# A nanobody on the helical face of an HPt domain

The nanobody in this study covers a helical surface of an HPt domain-containing protein from unclassified Bacteroidota. Part of that surface is hydrophobic, built from leucine, methionine, isoleucine and phenylalanine. Beside it lies a polar region, where a histidine sits among acidic and basic side chains. All structures and changes in binding described here come from computation, not measurement.

Target sequence: MSFNKKYDLAQLIDAVGTGDDLKRMLGIFAESTPKILASLNDNYINNNLDGVAESAHKLKATIDILKIAELQVVIRKMDRLPTVIENQDDLPQMINTTNTIMNQVISEIQTTYL

Starting nanobody: QVKLEESGGGLVQAGGSLRLSCAASGSTFILDDMGWFRQAPGKEREFVADIGDEGDRIYYADSVKGRFTIYRDNYKNTVYLQMNSLKPEDTAVYYCNAKFYFFGKEYWGQGTQVTVSS

The two are predicted to dock like this:
């Protein structure tokens, strides 16, 4: 069986262990992250680049803790939008990639641990 | 259990310099945004500067731009505020602030007094 896991819990487990604390932390992730994604998408639809960057900044913390490697570059490009103007060129692709991968991670964590 | 401890405050003459430090302890993770606020007697706490975890995303209040420089050392879990060309108006208690977005937490230090005499 081949499994391409898009996240890694090792850092979180090292910090809080594998018991009820881990489940509680993953519950926080599963509840809060869809709201941050909604804000990211709403800001994108409204052409609010500062809001896209703020939402991306919050997601960057989660992406780094969960080691979601496929999003590490993408999220930083969006985080830097106010000062790195050329990052807008790929914004629709970056938004789509972020939603696709993050929703997959949310779903996998919900079904596996919650 | 995250604890922020400020140091480096004191009395300085106008035109002088101070460097504030804020060390974080009790966290396994690098904190996200770290920064400084200040509160003068009889005034509300106001933003001074902050910096992101990678040394990017640096913001300053207009009143301190060009005079203050924020930077951080993640090996020491410490954020610094270099304050140059100090004015009596900079007299305040300076508070360290840190955010940890994964847990939705915000942390504050106890504050360090900066007094700028004319």
């Amino acid at each position: 069986m081949s499994f391409n896991k898009k996240y890694d819990l090792a850092q979180l487990i090292d910090a809080v262990g594998t018991g009820d604390d881990l489940k509680r932390m993953l519950g926080i992730f599963a509840e809060s992250t869809p709201k941050i994604l909604a804000s990211l998408n709403d800001n994108y639809i409204n052409n609010n680049l500062d809001g896209v960057a703020e939402s991306a900044h919050k997601l960057k913390a989660t992406i780094d803790i969960l080691k979601i490697a496929e999003l590490q570059v993408v999220i930083r490009k969006m985080d830097r939008l106010p000062t790195v103007i050329e990052n807008q060129d790929d914004l629709p692709q970056m938004i789509n990639t972020t939603n696709t991968i993050m929703n997959q991670v949310i779903s996998e964590i919900q079904t596996t641990y919650l | 259990q995250v604890k922020l401890e400020e140091s480096g405050g004191g009395l300085v003459q106008a035109g002088g310099s101070l460097r504030l430090s804020c060390a974080a302890s009790g966290s396994t993770f690098i904190l996200d945004d770290m920064g400084w606020f200040r509160q003068a007697p009889g005034k509300e706490r106001e933003f001074v500067a902050d910096i992101g975890d990678e040394g990017d995303r640096i913001y300053y209040a207009d009143s301190v731009k060009g005079r203050f420089t924020i930077y951080r050392d993640n090996y020491k879990n410490t954020v610094y505020l270099q304050m140059n060309s100090l004015k009596p108006e900079d007299t305040a208690v300076y508070y360290c602030n840190a955010k940890f977005y994964f847990f939705g937490k915000e942390y504050w230090g106890q504050g360090t007094q900066v007094t700028v005499s004319s």

At the start, the binder's Phe29 in CDR1 and Phe100, Phe102 and Phe103 in CDR3 cover the hydrophobic patch. Its Asp33 and Tyr101 meet target His57, while CDR2 faces the surrounding charges. This design is the first running best.

## 1. Positions 102 and 103

Mutating binder phenylalanine 102 to isoleucine and phenylalanine 103 to proline makes predicted affinity far lower. The original CDR3 rings cover target Leu12, Met25, Phe29, Thr62 and Ile65, whereas the variant cannot be placed reliably. Lost aromatic surface or a proline-constrained loop could be responsible.

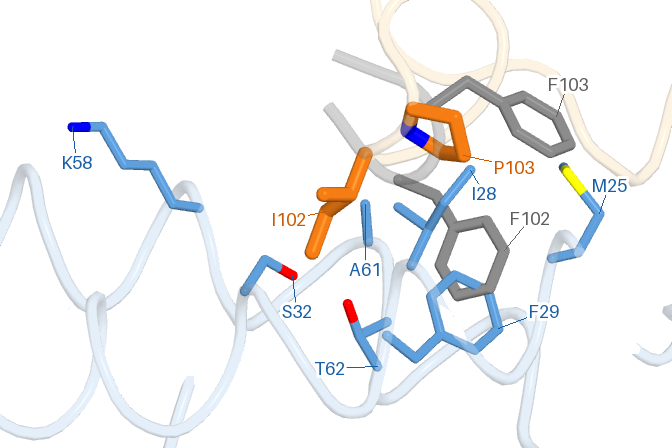
Phenylalanine 102 to isoleucine and phenylalanine 103 to proline near target Met25, Phe29 and Thr62, with old side chains gray, new ones orange and target residues blue. In every panel, a dashed line is a polar contact in that particular model; the description keeps to bonds found in a majority of the models.

## 2. Positions 56 and 101

With aspartate 56 to threonine in CDR2 and tyrosine 101 to tryptophan in CDR3, the design comes out behind in the prediction. Thr56 only grazes target Arg80, formerly a salt-bridge partner, and Trp101 keeps target Lys58 but leaves His57. A new hydrogen bond from binder Arg57 to the backbone of target Asp79 apparently fails to compensate.

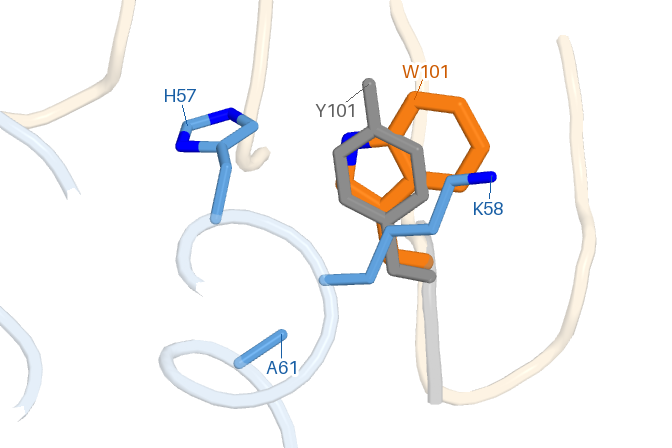
Tyrosine 101 to tryptophan beside target His57, Lys58 and Ala61.

## 3. Positions 29 and 103

Binder phenylalanine 29 to aspartate and phenylalanine 103 to serine together give much lower predicted affinity. Before mutation, the first ring rests against target Gln11, Leu12, Ala15 and Ile65, and the second against Met25. No dependable pose emerges afterward, plausibly because small polar groups cover hydrophobic surface poorly.

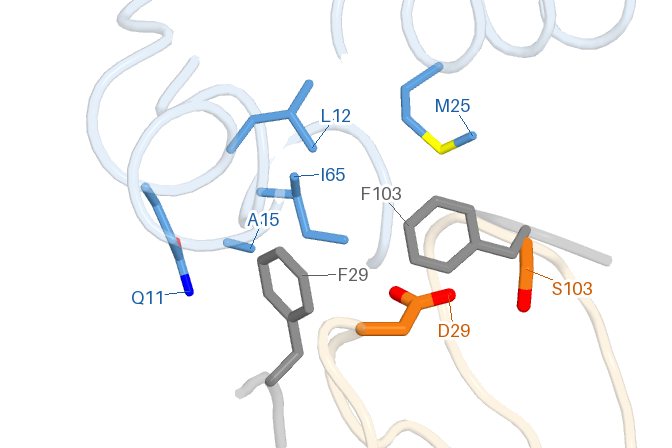
Phenylalanine 29 to aspartate and phenylalanine 103 to serine, overlaid on the earlier pose near target Leu12, Met25 and Ile65.

## 4. Positions 57 and 103

Arginine 57 to tyrosine and phenylalanine 103 to lysine put the binder far behind in the prediction. Arg57 in CDR2 originally forms salt bridges with target Glu54 and Asp79 and hydrogen bonds with target His57 and the Ala53 backbone. The variant docks differently, with Tyr57 hydrogen-bonding to target Lys67 and Gln72, and Lys103 leaving target Met25 to brush His57. Either mutation could drive the move.

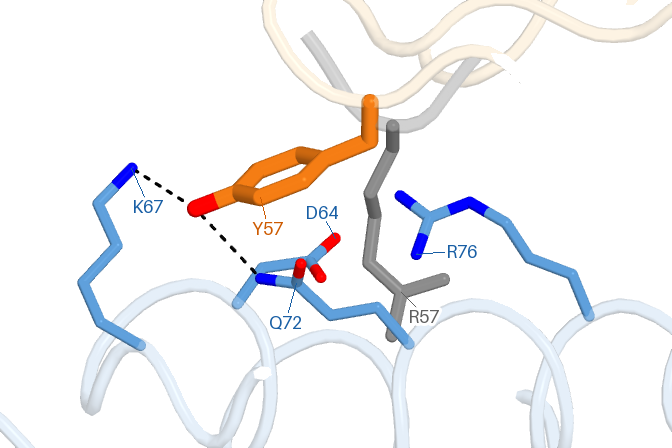
Arginine 57 to tyrosine near target Lys67, Gln72 and Arg76, with the old binder overlaid on the new pose.

## 5. Positions 33 and 101

For aspartate 33 to glutamate with tyrosine 101 to tryptophan, predicted affinity is far lower. Glu33 in CDR1 still hydrogen-bonds to target His57 but no longer lies snugly against it, and Trp101 repeats its behavior in design 2. The larger setback suggests that loosening both contacts with this histidine is costly.

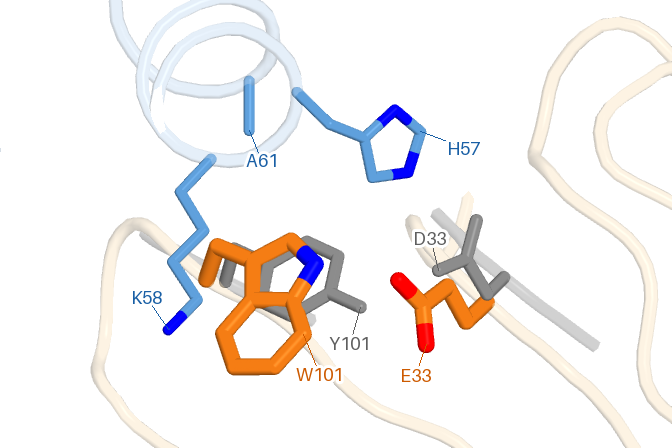
Tyrosine 101 to tryptophan and aspartate 33 to glutamate around target His57, Lys58 and Ala61.

## 6. Positions 103 and 104

With phenylalanine 103 to leucine and glycine 104 to aspartate in CDR3, predicted affinity is higher. Leu103 retains target Met25 and also reaches Ile28, so a branched aliphatic chain may fit here better than a flat ring. Binder Tyr101 trades target His57 for Ala61, and binder Glu54 loses its salt bridge to target Arg80.

Asp104, like the glycine, makes no lasting contact, but it could influence the loop, so leucine cannot take sole credit. Both mutations pass into the new running best.

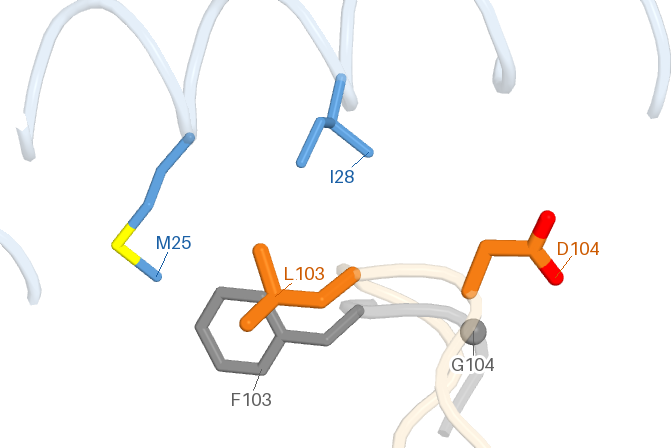
Phenylalanine 103 to leucine and glycine 104 to aspartate, with target Met25 and Ile28.

## 7. Positions 57 and 102

Arginine 57 to tyrosine plus phenylalanine 102 to asparagine comes out far behind the new running best in the prediction. The mutations remove the arginine's salt bridges and a ring that by now also touches target Met25 and Leu66. The variant's placement is uncertain, probably because its polar and hydrophobic footholds weaken together.

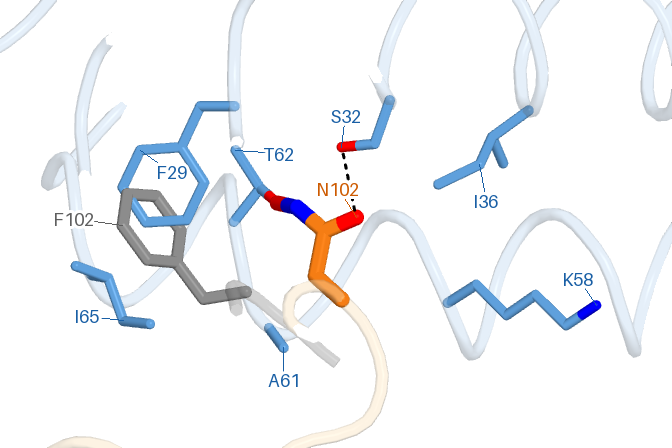
Phenylalanine 102 to asparagine near target Phe29, Thr62 and Ile65.

## 8. Positions 33 and 103

Changing aspartate 33 to threonine and leucine 103 to serine lowers predicted affinity sharply. Asp33 had been hydrogen-bonded to target His57, and Leu103 had covered target Met25 and Ile28. Serine seems too small and polar for the latter role, but without a trustworthy pose the new contacts remain unknown.

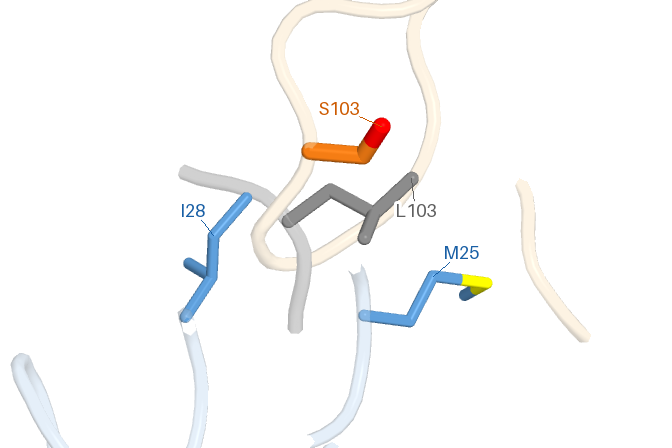
Leucine 103 to serine beside target Met25 and Ile28.

## 9. Positions 57 and 101

The design carrying arginine 57 to valine and tyrosine 101 to glutamate falls far behind in the prediction. Short, uncharged Val57 keeps none of the arginine's contacts, and Glu101 holds target Ala61 but loses Lys58. Both mutations make the binder more negative, which may sit badly with target Glu54 and Asp79.

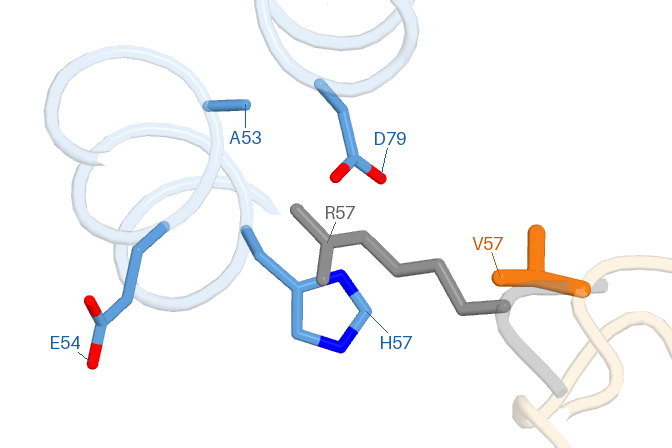
Arginine 57 to valine, with target Ala53, Glu54, His57 and Asp79.

## 10. Positions 53 and 101

After mutation of aspartate 53 to serine and tyrosine 101 to leucine, predicted affinity is much lower. In the running best, Asp53 of CDR2 pairs with target Lys60 while lying near the like-charged Asp64, and Tyr101 touches target Lys58 and Ala61. The variant has no well-defined binding mode, so contacts cannot say which mutation matters.

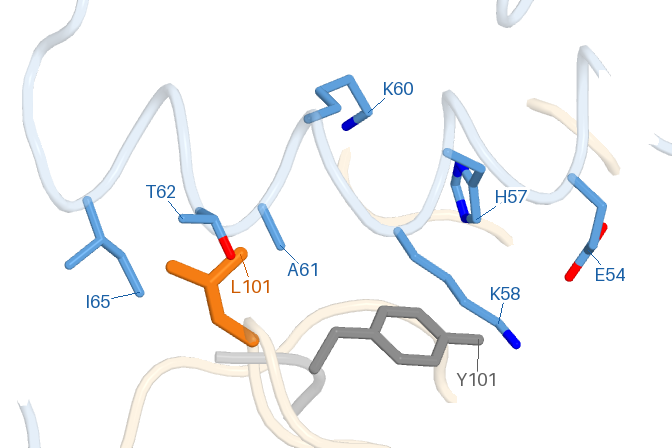
Tyrosine 101 to leucine, overlaid on the earlier pose near target His57, Lys58 and Ala61.

## 11. Positions 33 and 101

Aspartate 33 to proline with tyrosine 101 to histidine leaves the design far behind in the prediction. Pro33 loses the hydrogen bond to target His57, and His101 gives up target Lys58 and Ala61. Binder Asp32 takes over that hydrogen bond, but Phe102 withdraws from target Leu12 and Leu66, suggesting that the disturbance spreads to the hydrophobic patch.

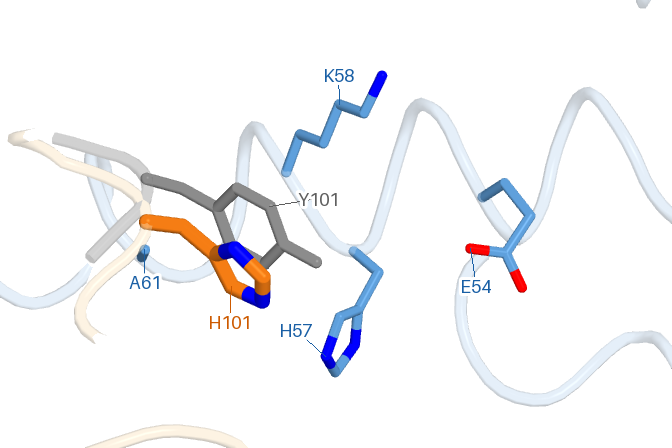
Tyrosine 101 to histidine near target His57, Lys58 and Ala61.

## 12. Positions 29 and 32

In CDR1, phenylalanine 29 to tryptophan and aspartate 32 to valine yield far lower predicted affinity. Trp29 keeps the phenylalanine's partners except target Met25, which that ring reaches in the running best. Val32 loses only a glancing contact with target Ala61. These modest changes do not explain so large a drop.

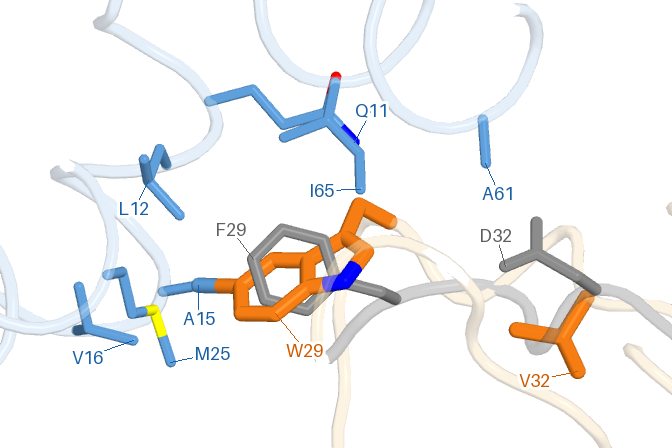
Phenylalanine 29 to tryptophan and aspartate 32 to valine, with target Leu12, Ala15, Met25 and Ala61.

## 13. Positions 29 and 102

Pairing binder phenylalanine 29 to glutamate with phenylalanine 102 to valine lowers predicted affinity greatly. Glu29 merely skims target Gln11, Asp14 and Ala15, and Val102 reaches only target Ala61 and Thr62. The likely cause is lost hydrophobic burial, which neither a carboxylate nor a short branched chain can restore.

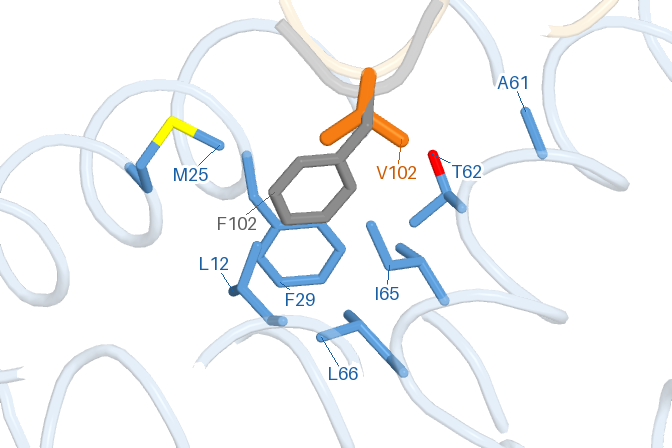
Phenylalanine 102 to valine among target Leu12, Phe29, Ala61, Thr62 and Ile65.

## 14. Positions 28 and 52

Threonine 28 to proline in CDR1 and glycine 52 to aspartate in CDR2 bring the design out ahead in the prediction. Pro28 settles against target Ala15, which threonine hardly reached. Where glycine made no stable contact, Asp52 lies against target His57 and forms a salt bridge with Lys60, although it also approaches the like-charged target Asp79.

Elsewhere, binder Asp56 pairs with target Arg80 and Tyr101 regains target His57. Binder Phe29 loses target Ile65, while Arg57 loses its hydrogen bond to target His57 and its packing against Asp79. The gains appear to outweigh the losses, though neither mutation is tested alone. Both join the running best.

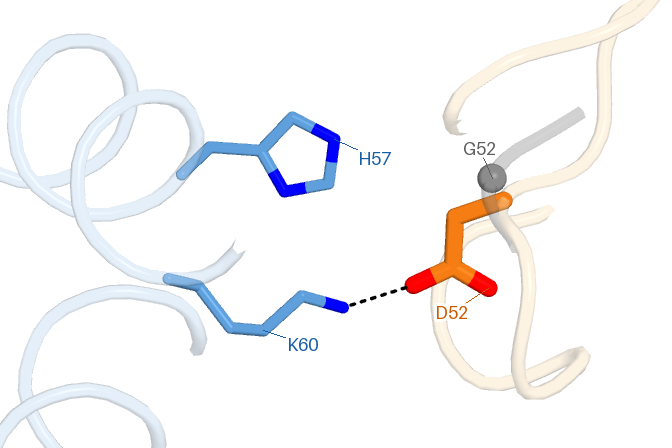
Glycine 52 to aspartate beside target His57 and Lys60.

## 15. Positions 53 and 101

With aspartate 53 to threonine and tyrosine 101 to asparagine, predicted affinity is essentially unchanged. Thr53 gives up both attraction to target Lys60 and repulsion from Asp64, which may offset each other, especially with binder Asp52 available to the lysine. Asn101 keeps target Lys58 but loses His57 and Ala61, suggesting that a ring is dispensable in this setting. Neither mutation is carried forward.

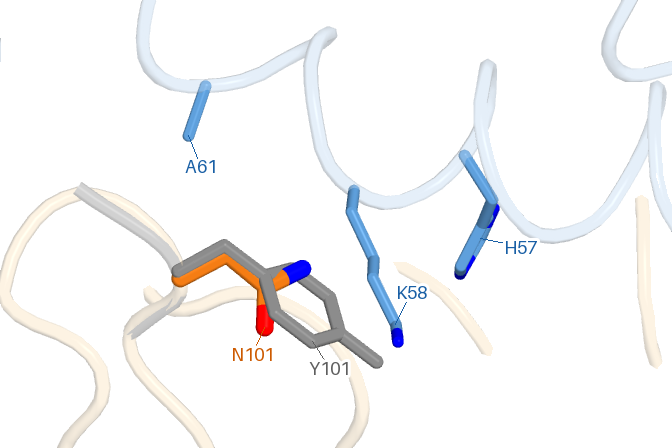
Tyrosine 101 to asparagine beside target His57, Lys58 and Ala61.

## 16. Positions 101 and 102

Tyrosine 101 to asparagine, now with phenylalanine 102 to leucine, comes out behind in the prediction. Asn101 again touches only target Lys58, while Leu102 retains target Thr62 and Ile65 but loses Leu12, Met25, Phe29 and Leu66. Since design 15 tolerates the asparagine, albeit with a different partner mutation, leucine's shorter reach is the likelier cause.

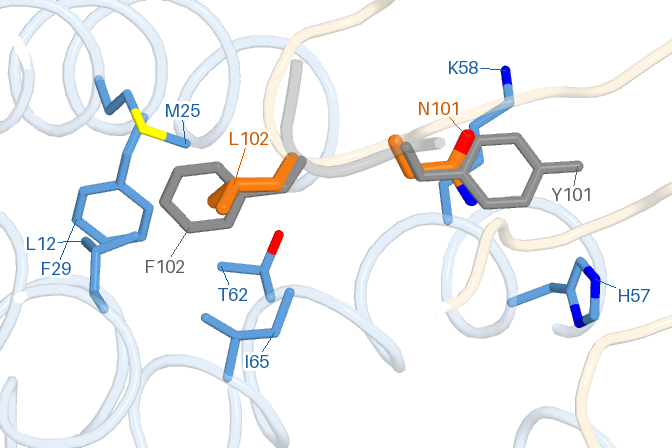
Phenylalanine 102 to leucine and tyrosine 101 to asparagine, with target Leu12, Phe29, Lys58, Thr62 and Ile65.

## What the target wants from a binder

The overall best is design 14, which carries Pro28, Asp52, Leu103 and Asp104. Its predicted affinity is far higher than that of the start, and its interface is modelled with confidence.

Final nanobody: QVKLEESGGGLVQAGGSLRLSCAASGSPFILDDMGWFRQAPGKEREFVADIDDEGDRIYYADSVKGRFTIYRDNYKNTVYLQMNSLKPEDTAVYYCNAKFYFLDKEYWGQGTQVTVSS

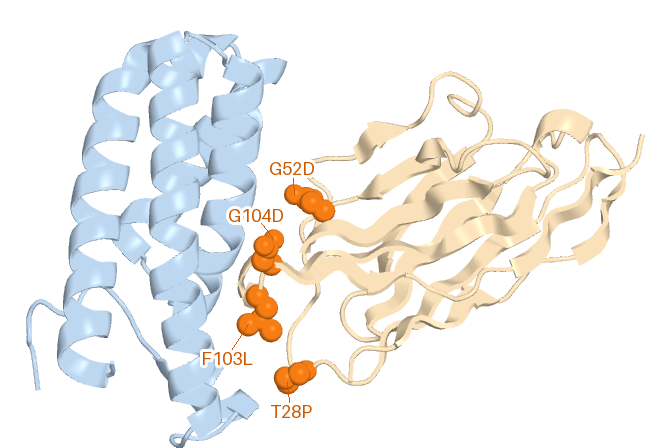
The final complex, with the target pale blue, the binder pale orange and side chains that differ from the start as orange spheres.

Because the mutations come in pairs, preferences at single positions are inferences. Over the hydrophobic patch, the predictions favor phenylalanine at binder positions 29 and 102, supported by Phe100 against target Ile65, leucine at 103 against target Met25 and Ile28, and proline at 28 against target Ala15.

In the polar region, they favor binder Asp33 hydrogen-bonded to target His57, an acidic CDR2 facing target Lys60, Arg76 and Arg80, and binder Arg57 bridging target Glu54 and Asp79. Tyrosine suits position 101, though asparagine is tolerated alongside Thr53.

The predictions disfavor designs that shrink binder Phe102, put polar or charged side chains at 29 or 103, or replace Asp33 or Arg57. Extra bulk offers no evident benefit either, since every design with tryptophan at 29 or 101 comes out behind.